# Editing a helical minibinder against GrpE

The target was the nucleotide exchange factor GrpE from Poribacteria bacterium, and the starting design was a 66-residue minibinder.

Target sequence: MKYYPPMLDRITRVKEAAEKRTAERNVEAHKDAIINLAIESWRFAKNYERAITRLNTNRTQRSIRQLEQFIQKAEESLERTGLRLVNVEGYPYDPGMAATPLNIEDFEPEDHLVVDKMLEPIIMEGTVLAKTGTVTLRRVE

Starting design: SRAELRARLRRARAQLRAYQRELRYILEEGRGAGYSPREIRETARRIRHTMRIYENAIRRYERELR

Modelled complex:
């Protein structure tokens, strides 16, 4: 193995470090974009569901089935990237959940609360929280 | 799991600290921000009620982690 001059070896190491930093920034940018796309897809899906349910036409059930297929395919694609959507709608609310309630001020400490609507999903990467969800709460009678 | 309980504890504590800052702001800066004394009292009461929800959860997590 030939000896490399110290200057040339240093230049090579600097180039490799710069390329590594750029690649790392690109991976983070892609992950952020996927997360944002998942959030916007969730918002659209929820708005679409409300709109077709409100219209209540003879095509409502077909539209709901199409929406369910869209959600399932989106979740499968996200899972291949290591991201998982967590939907807690209808579950008892726990203040330690990774979900920020928009209307918690409307309630008393002794109230029994459930997640009413999930406005933004919880997103997990393995066991690590990637994105805190946004929810509204309701009191359980 | 104990890891999930610790994560919930951390999140609840962070949220409680956020409400503590809001409470301090309204009590110390509310008059200068244009709030009436009545508005300050009512807002502080609502914040304290919300804080109790988080405090109760924190106490529960701490017991479970013991």
């Amino acid at each position: 193995m030939k000896y490399y001059p110290p200057m040339l070896d240093r230049i090579t190491r600097v180039k490799e470090a710069a390329e590594k930093r750029t690649a790392e920034r690109n991976v983070e940018a892609h992950k952020d974009a996927i997360i944002n796309l998942a959030i916007e897809s969730w918002r659209f899906a929820k708005n679409y569901e409300r709109a077709i349910t409100r219209l209540n036409t003879n095509r409502t059930q077909r539209s709901i089935r199409q929406l369910e297929q869209f959600i399932q395919k989106a979740e499968e694609s996200l899972e291949r990237t290591g991201l998982r959507l967590v939907n807690v709608e209808g579950y008892p609310y726990d203040p330690g959940m990774a979900a920020t309630p928009l209307n918690i001020e409307d309630f008393e400490p002794e109230d029994h609360l459930v997640v009413d609507k999930m406005l933004e999903p919880i997103i997990m990467e393995g066991t690590v929280l990637a994105k805190t969800g946004t929810v509204t709460l309701r009191r359980v009678e | 799991s104990r890891a999930e309980l610790r994560a919930r504890l951390r999140r609840a504590r962070a949220q409680l600290r956020a409400y503590q800052r809001e409470l301090r702001y309204i009590l110390e800066e509310g008059r200068g921000a244009g709030y009436s004394p009545r508005e300050i009292r009512e807002t502080a009461r609502r914040i304290r009620h919300t804080m109790r929800i988080y405090e109760n959860a924190i106490r529960r997590y701490e017991r479970e982690l013991r």

The binder set two helices against the target. On helix 1, R8 formed a salt bridge with target loop residue D94, while R11 hydrogen-bonded to the G96 backbone and lay against M97 and A98. On helix 2, Y61 hydrogen-bonded to D94 and G96, Y54 to Y93, and H49 to E108. Between them, Y54 and A57 covered target P95, and T50, R52 and I53 met the patch around I104 and P109.

Nothing was measured in a laboratory: the structures and the effect of every edit were computed. Each step edited the best design so far, called the parent.

## I53T

Introducing I53T into the binder left its predicted affinity about the same. Isoleucine had rested on target I104, E108 and P109, whereas the smaller threonine reached only P109. The lost packing apparently mattered little, and the parent was retained.

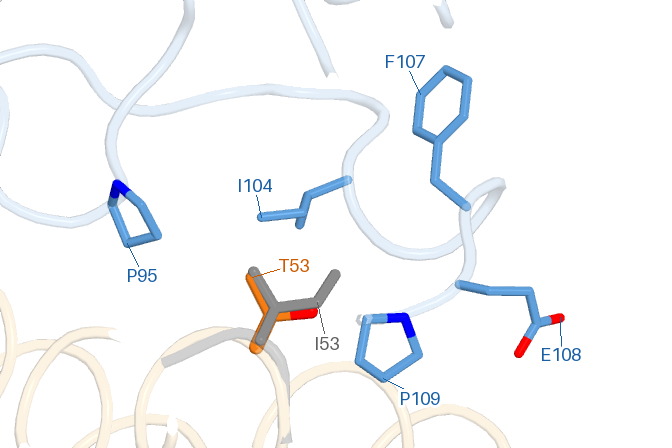
I53T beside target I104, E108 and P109, with the old side chain gray, the new one orange and target residues blue. Each close-up shows one of several predicted models, with close polar atoms joined by dashes; the discussion ignores those that don't recur across predictions.

## E28R/T50I/A57G

Predicted binding with E28R/T50I/A57G worsened. T50 had touched target I104 and A57 had touched P95, while E28 had no regular partner. Glycine may have weakened both the helix and its packing, but the variant could not be placed reliably and no edit could be singled out.

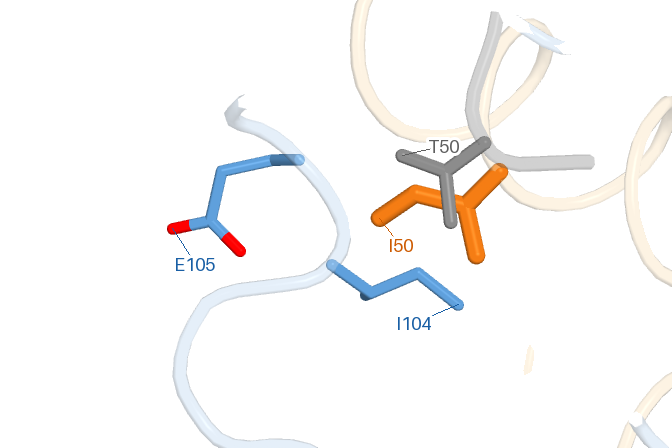
T50I near target I104 and E105.

## R11N/Y19V/Y61F

The R11N/Y19V/Y61F variant was a weaker predicted binder than the parent, and its placement was uncertain. R11 and Y61 had both bonded to the target's G96 backbone, and Y19 had grazed I104 and E105. Phenylalanine lacks the hydroxyl behind Y61's hydrogen bonds, one possible cause among several.

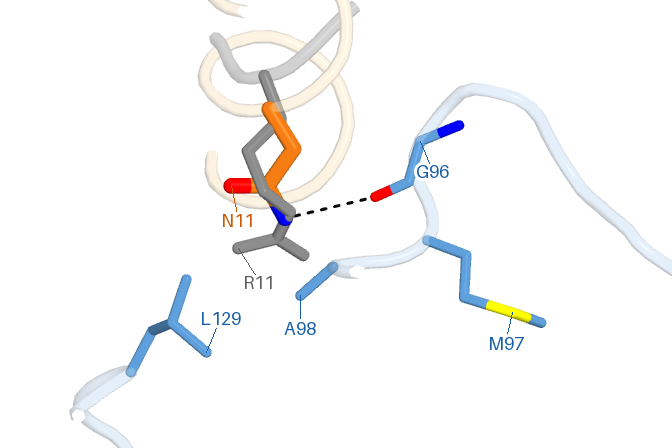
R11N near target G96, M97 and A98.

## R11K

Introducing R11K sharply lowered the predicted affinity. Arginine had bonded to the target's G96 backbone and lain along M97 and A98; with lysine, no convincing complex emerged. Keeping the positive charge was not enough, although the contacts did not reveal why.

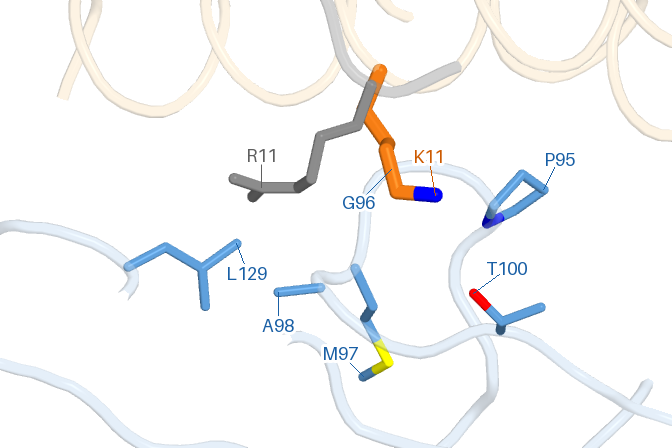
R11K near target G96, M97 and A98.

## Q15K

Predicted binding with Q15K improved. Glutamine had made no lasting contact, but lysine hydrogen-bonded to the backbone of target P95, M97 and A99. An ammonium group suits a cluster of backbone carbonyls, which probably outweighed the loss of the bond from binder Y54 to target Y93. This variant became the parent.

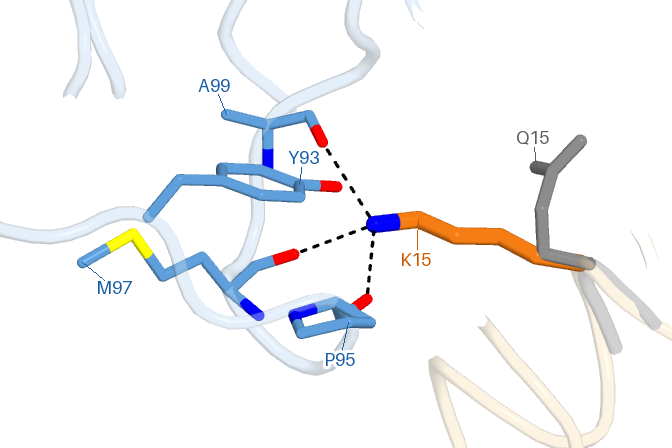
Q15K beside target P95, M97 and A99.

## Y19R

The Y19R variant was predicted to bind more weakly than the parent. Y19 had by now formed a hydrogen bond to target E105, and arginine found no steady partner despite its complementary charge. Losing that bond may explain the decline, which a new contact between binder R11 and target G96 did not offset.

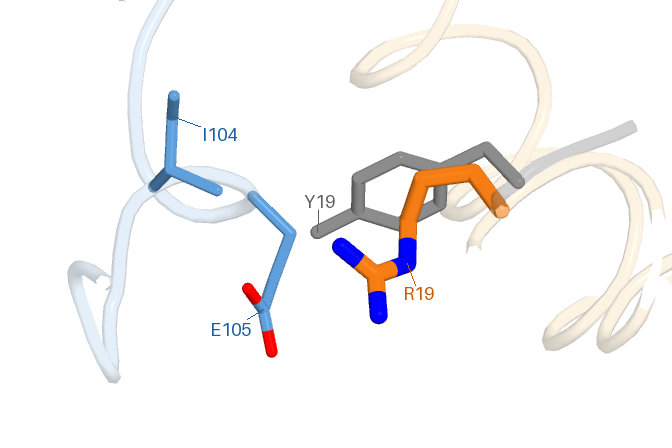
Y19R near target I104 and E105.

## S1N/H49V

Introducing S1N/H49V greatly raised the predicted affinity, and both edits were carried forward. Valine kept histidine's packing against target E108 and P109 but gave up the hydrogen bond to E108. Position 1 made no steady contact before or after. Position 49 was thus the likelier source, but the edits were not separated and the contacts did not explain the gain.

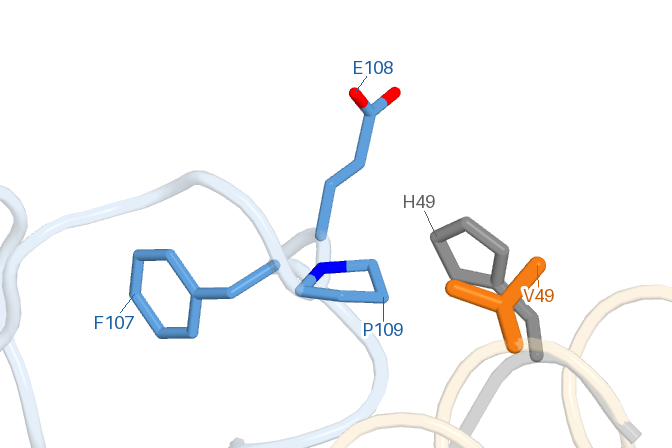
H49V beside target F107, E108 and P109.

## I53F

Predicted binding with I53F held, so the parent stayed. The ring kept the contacts with target I104, E108 and P109 and added F107 and L113. Binder R52 gained a salt bridge to E110, while R11 left M97. As with threonine, changing the amount of packing here made little difference.

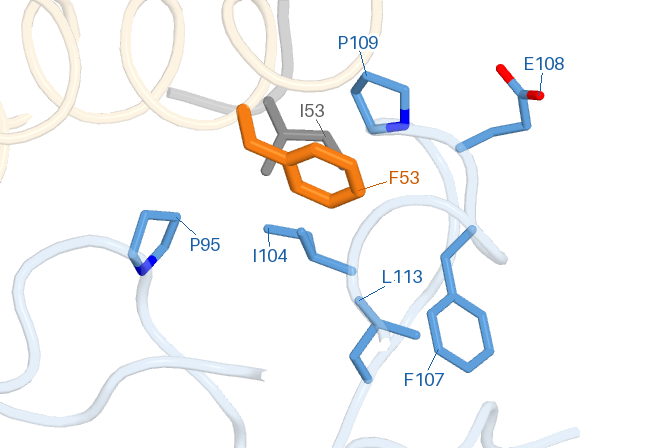
I53F among target I104, F107, E108, P109 and L113.

## R8N

The R8N variant was a far weaker predicted binder than the parent and had no dependable pose. Arginine had lain over target D94 and G96 and paired with the D94 carboxylate. Short, neutral asparagine cannot form that salt bridge, suggesting that R8 was an anchor.

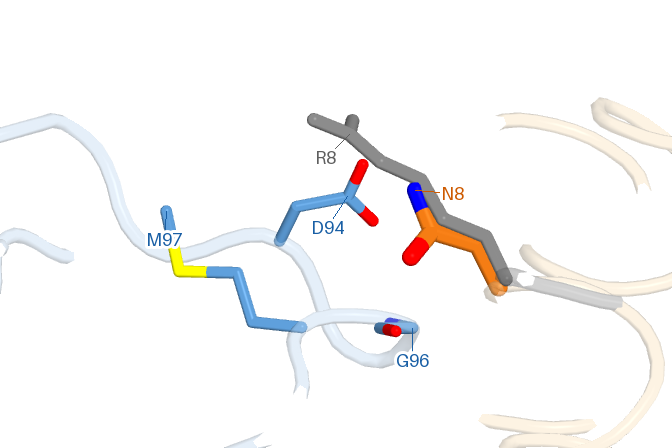
R8N, laid onto the parent's pose, near target D94, G96 and M97.

## R11N

Introducing R11N alone kept the predicted affinity near the parent's, and the edit was not adopted. Asparagine preserved the hydrogen bond to the target's G96 backbone and packed against G96 instead of M97 and A98. In this parent, at least, the backbone bond seemed to suffice without a positive charge.

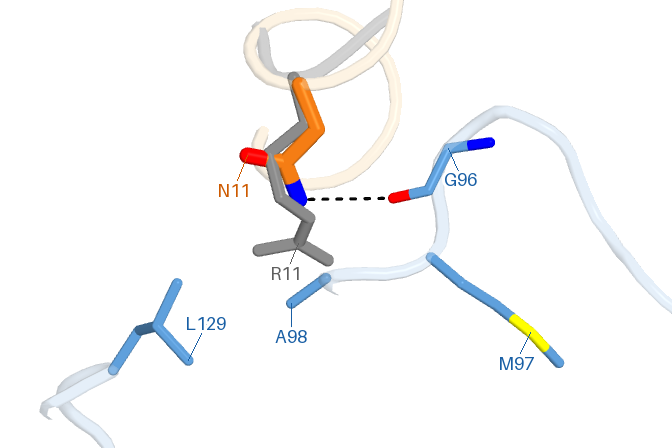
R11N beside target G96, M97 and A98.

## A12L/E22Q/A57I

Predicted binding with A12L/E22Q/A57I worsened greatly, leaving no reliable pose. A12 had brushed target P95 and G96, A57 had rested on P95, and E22 had no steady contact. Larger side chains at the two alanine positions may have crowded the loop, though neither was tested alone.

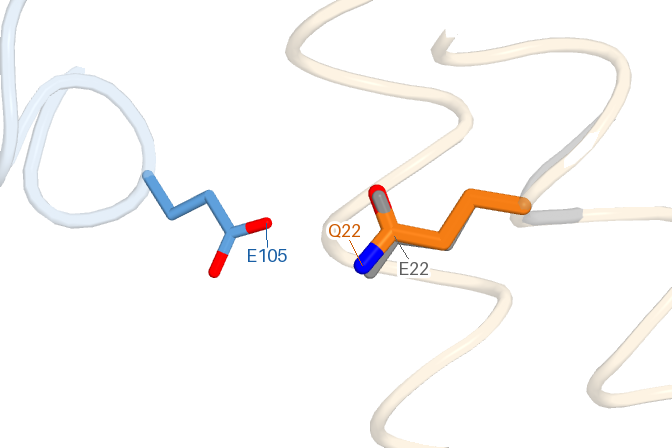
E22Q, laid onto the parent's pose, near target E105.

## K15Y/R52E/N56Q

The K15Y/R52E/N56Q variant was predicted to be much weaker than the parent, and its position on the target was unresolved. Tyrosine removed the ammonium that had bonded to the P95, M97 and A99 backbone. R52 and, faintly, N56 had touched target P109, and glutamate at 52 brought negative charge near E108. Either chemical change could have contributed.

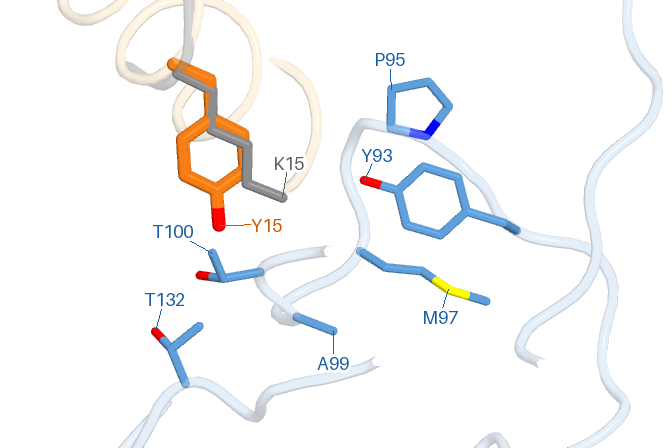
K15Y, laid onto the parent's pose, near target P95, M97 and A99.

## R17A/T50K

Introducing R17A/T50K steeply lowered the predicted affinity, and no trustworthy pose remained. R17 had no regular target contact, whereas T50 had rested on I104. That pointed tentatively to the longer, charged lysine fitting poorly in this parent.

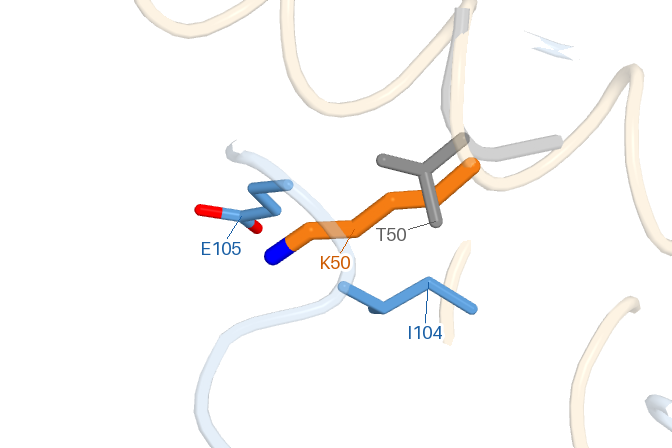
T50K, laid onto the parent's pose, near target I104 and E105.

## T50K/I53F

Predicted binding with T50K/I53F also fell sharply, again without a settled pose. Both original residues had packed against target I104. Because I53F alone had been neutral, the loss implicated K50 in these surroundings, by itself or together with the ring.

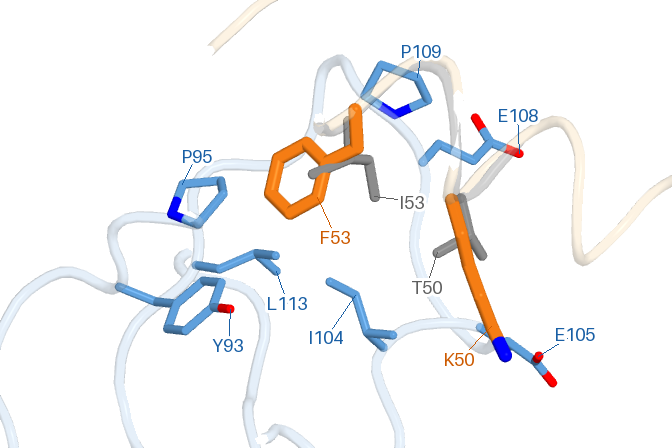
T50K and I53F, laid onto the parent's pose, near target I104, E105, E108 and P109.

## V49H/T50K/I53F

The V49H/T50K/I53F variant was a stronger predicted binder than the parent and replaced it. Where valine had touched target E108 and P109, histidine lay against E105 and bonded to the F107 backbone. K50 kept the I104 contact and added a salt bridge to E105, F53 added F107, and binder R46 also reached E105. Meanwhile R11 left M97, and K15 lost its bonds to P95 and M97.

Only position 49 distinguished this variant from the previous one, so histidine made the difference in the presence of K50 and F53. Its backbone bond may have held helix 2 where lysine could pair with E105.

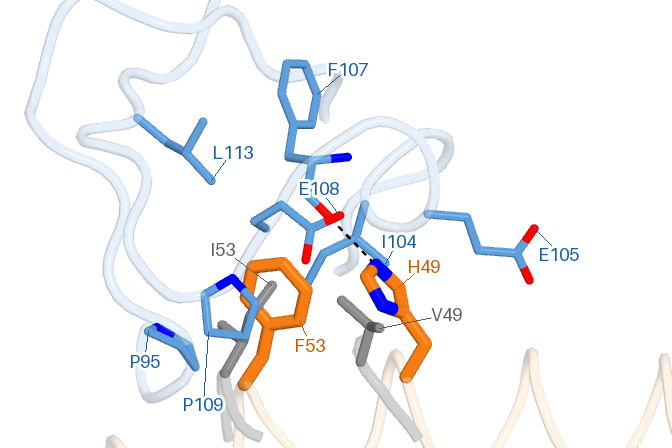
V49H and I53F near target I104, E105, F107, E108 and P109.

## R11F/R52Y/R60D

Introducing R11F/R52Y/R60D greatly lowered the predicted affinity and shifted the pose. F11 spread over target G96, M97, A98, L129 and T132 but lost the G96 hydrogen bond. Y52 traded a salt bridge with E108 for packing on P109, and D60 lost arginine's salt bridge with D94. Added nonpolar contact apparently could not replace these polar links.

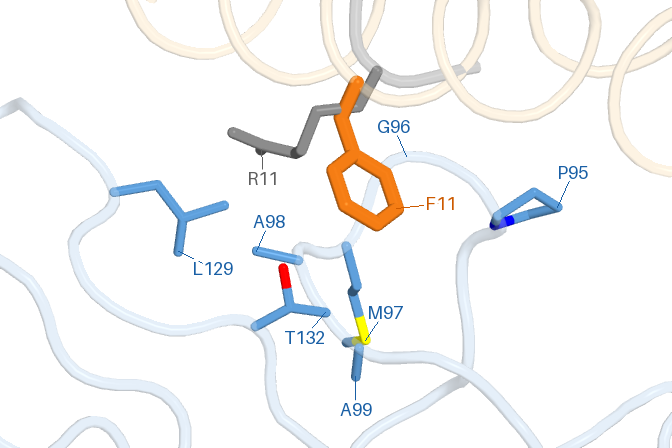
R11F near target G96, M97, A98, L129 and T132.

## K50N/R52Y

Predicted binding with K50N/R52Y worsened. N50 still touched target I104 and E105 but no longer formed the salt bridge, and Y52 again exchanged the E108 salt bridge for contact with P109. The acidic patch seemed to prefer positive partners, though each edit's share was unknown.

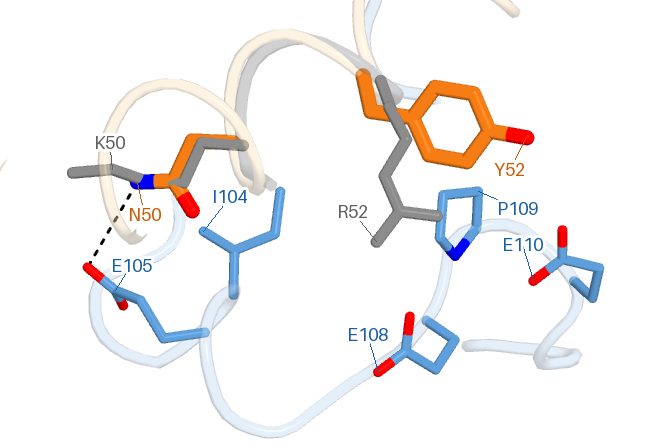
K50N and R52Y near target I104, E105, E108 and P109.

## F53W

The F53W variant was a much weaker predicted binder than the parent. Tryptophan kept phenylalanine's contacts and also reached target P95 and L113, but binder H49 lost contact with E105. The bulkier indole may have exceeded the available room and disturbed its neighbors.

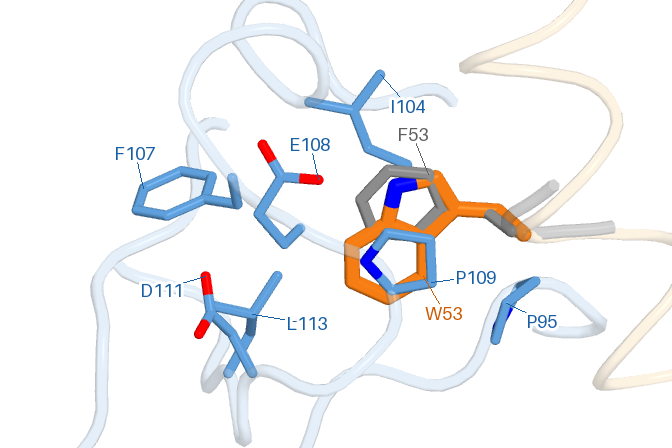
F53W among target P95, I104, F107, E108, P109 and L113.

## The final design

The best design overall came from the V49H/T50K/I53F step. It differed from the start by S1N/Q15K/T50K/I53F, with histidine restored at 49. Its interface was modelled with confidence, and its predicted binding was far stronger than the start's.

Final design: NRAELRARLRRARAKLRAYQRELRYILEEGRGAGYSPREIRETARRIRHKMRFYENAIRRYERELR

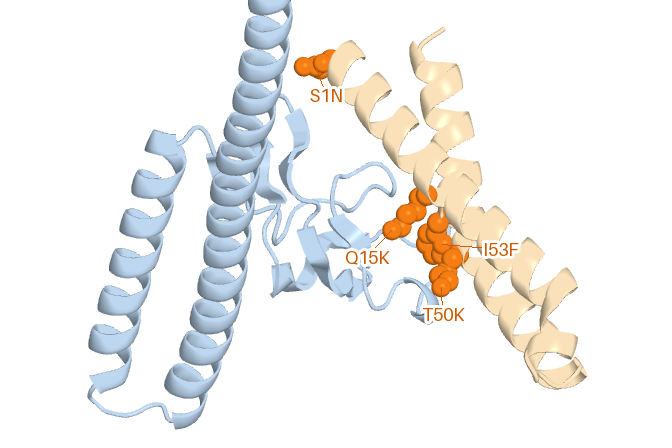
The whole final complex, with the target pale blue, the binder pale orange and side chains that differ from the start as orange spheres.

## What this target wanted from a binder

The predictions favored positive charge at both acidic ends of the site. Binder R8 and R60 paired with target D94, and K50 and R52 with E105 and E108. Of these, only R8 was replaced in isolation, at a large cost. K50 was favorable only alongside H49 and F53.

Exposed target backbone suited hydrogen-bond donors: arginine or asparagine at binder position 11 and tyrosine at 61 for G96, and histidine at 49 for F107. Lysine at 15 helped when introduced, although its backbone bonds were not prominent in the final complex. Between the charged ends, Y54 and the small A57 covered target P95, and position 53 accepted threonine, isoleucine or phenylalanine against the I104 and P109 patch.

The predictions disfavored lysine at 11, arginine in place of Y19, tryptophan at 53 and K50 next to V49. Combinations that removed salt bridges or enlarged the alanines facing P95 also fared poorly, and extra packing alone did not improve predicted binding.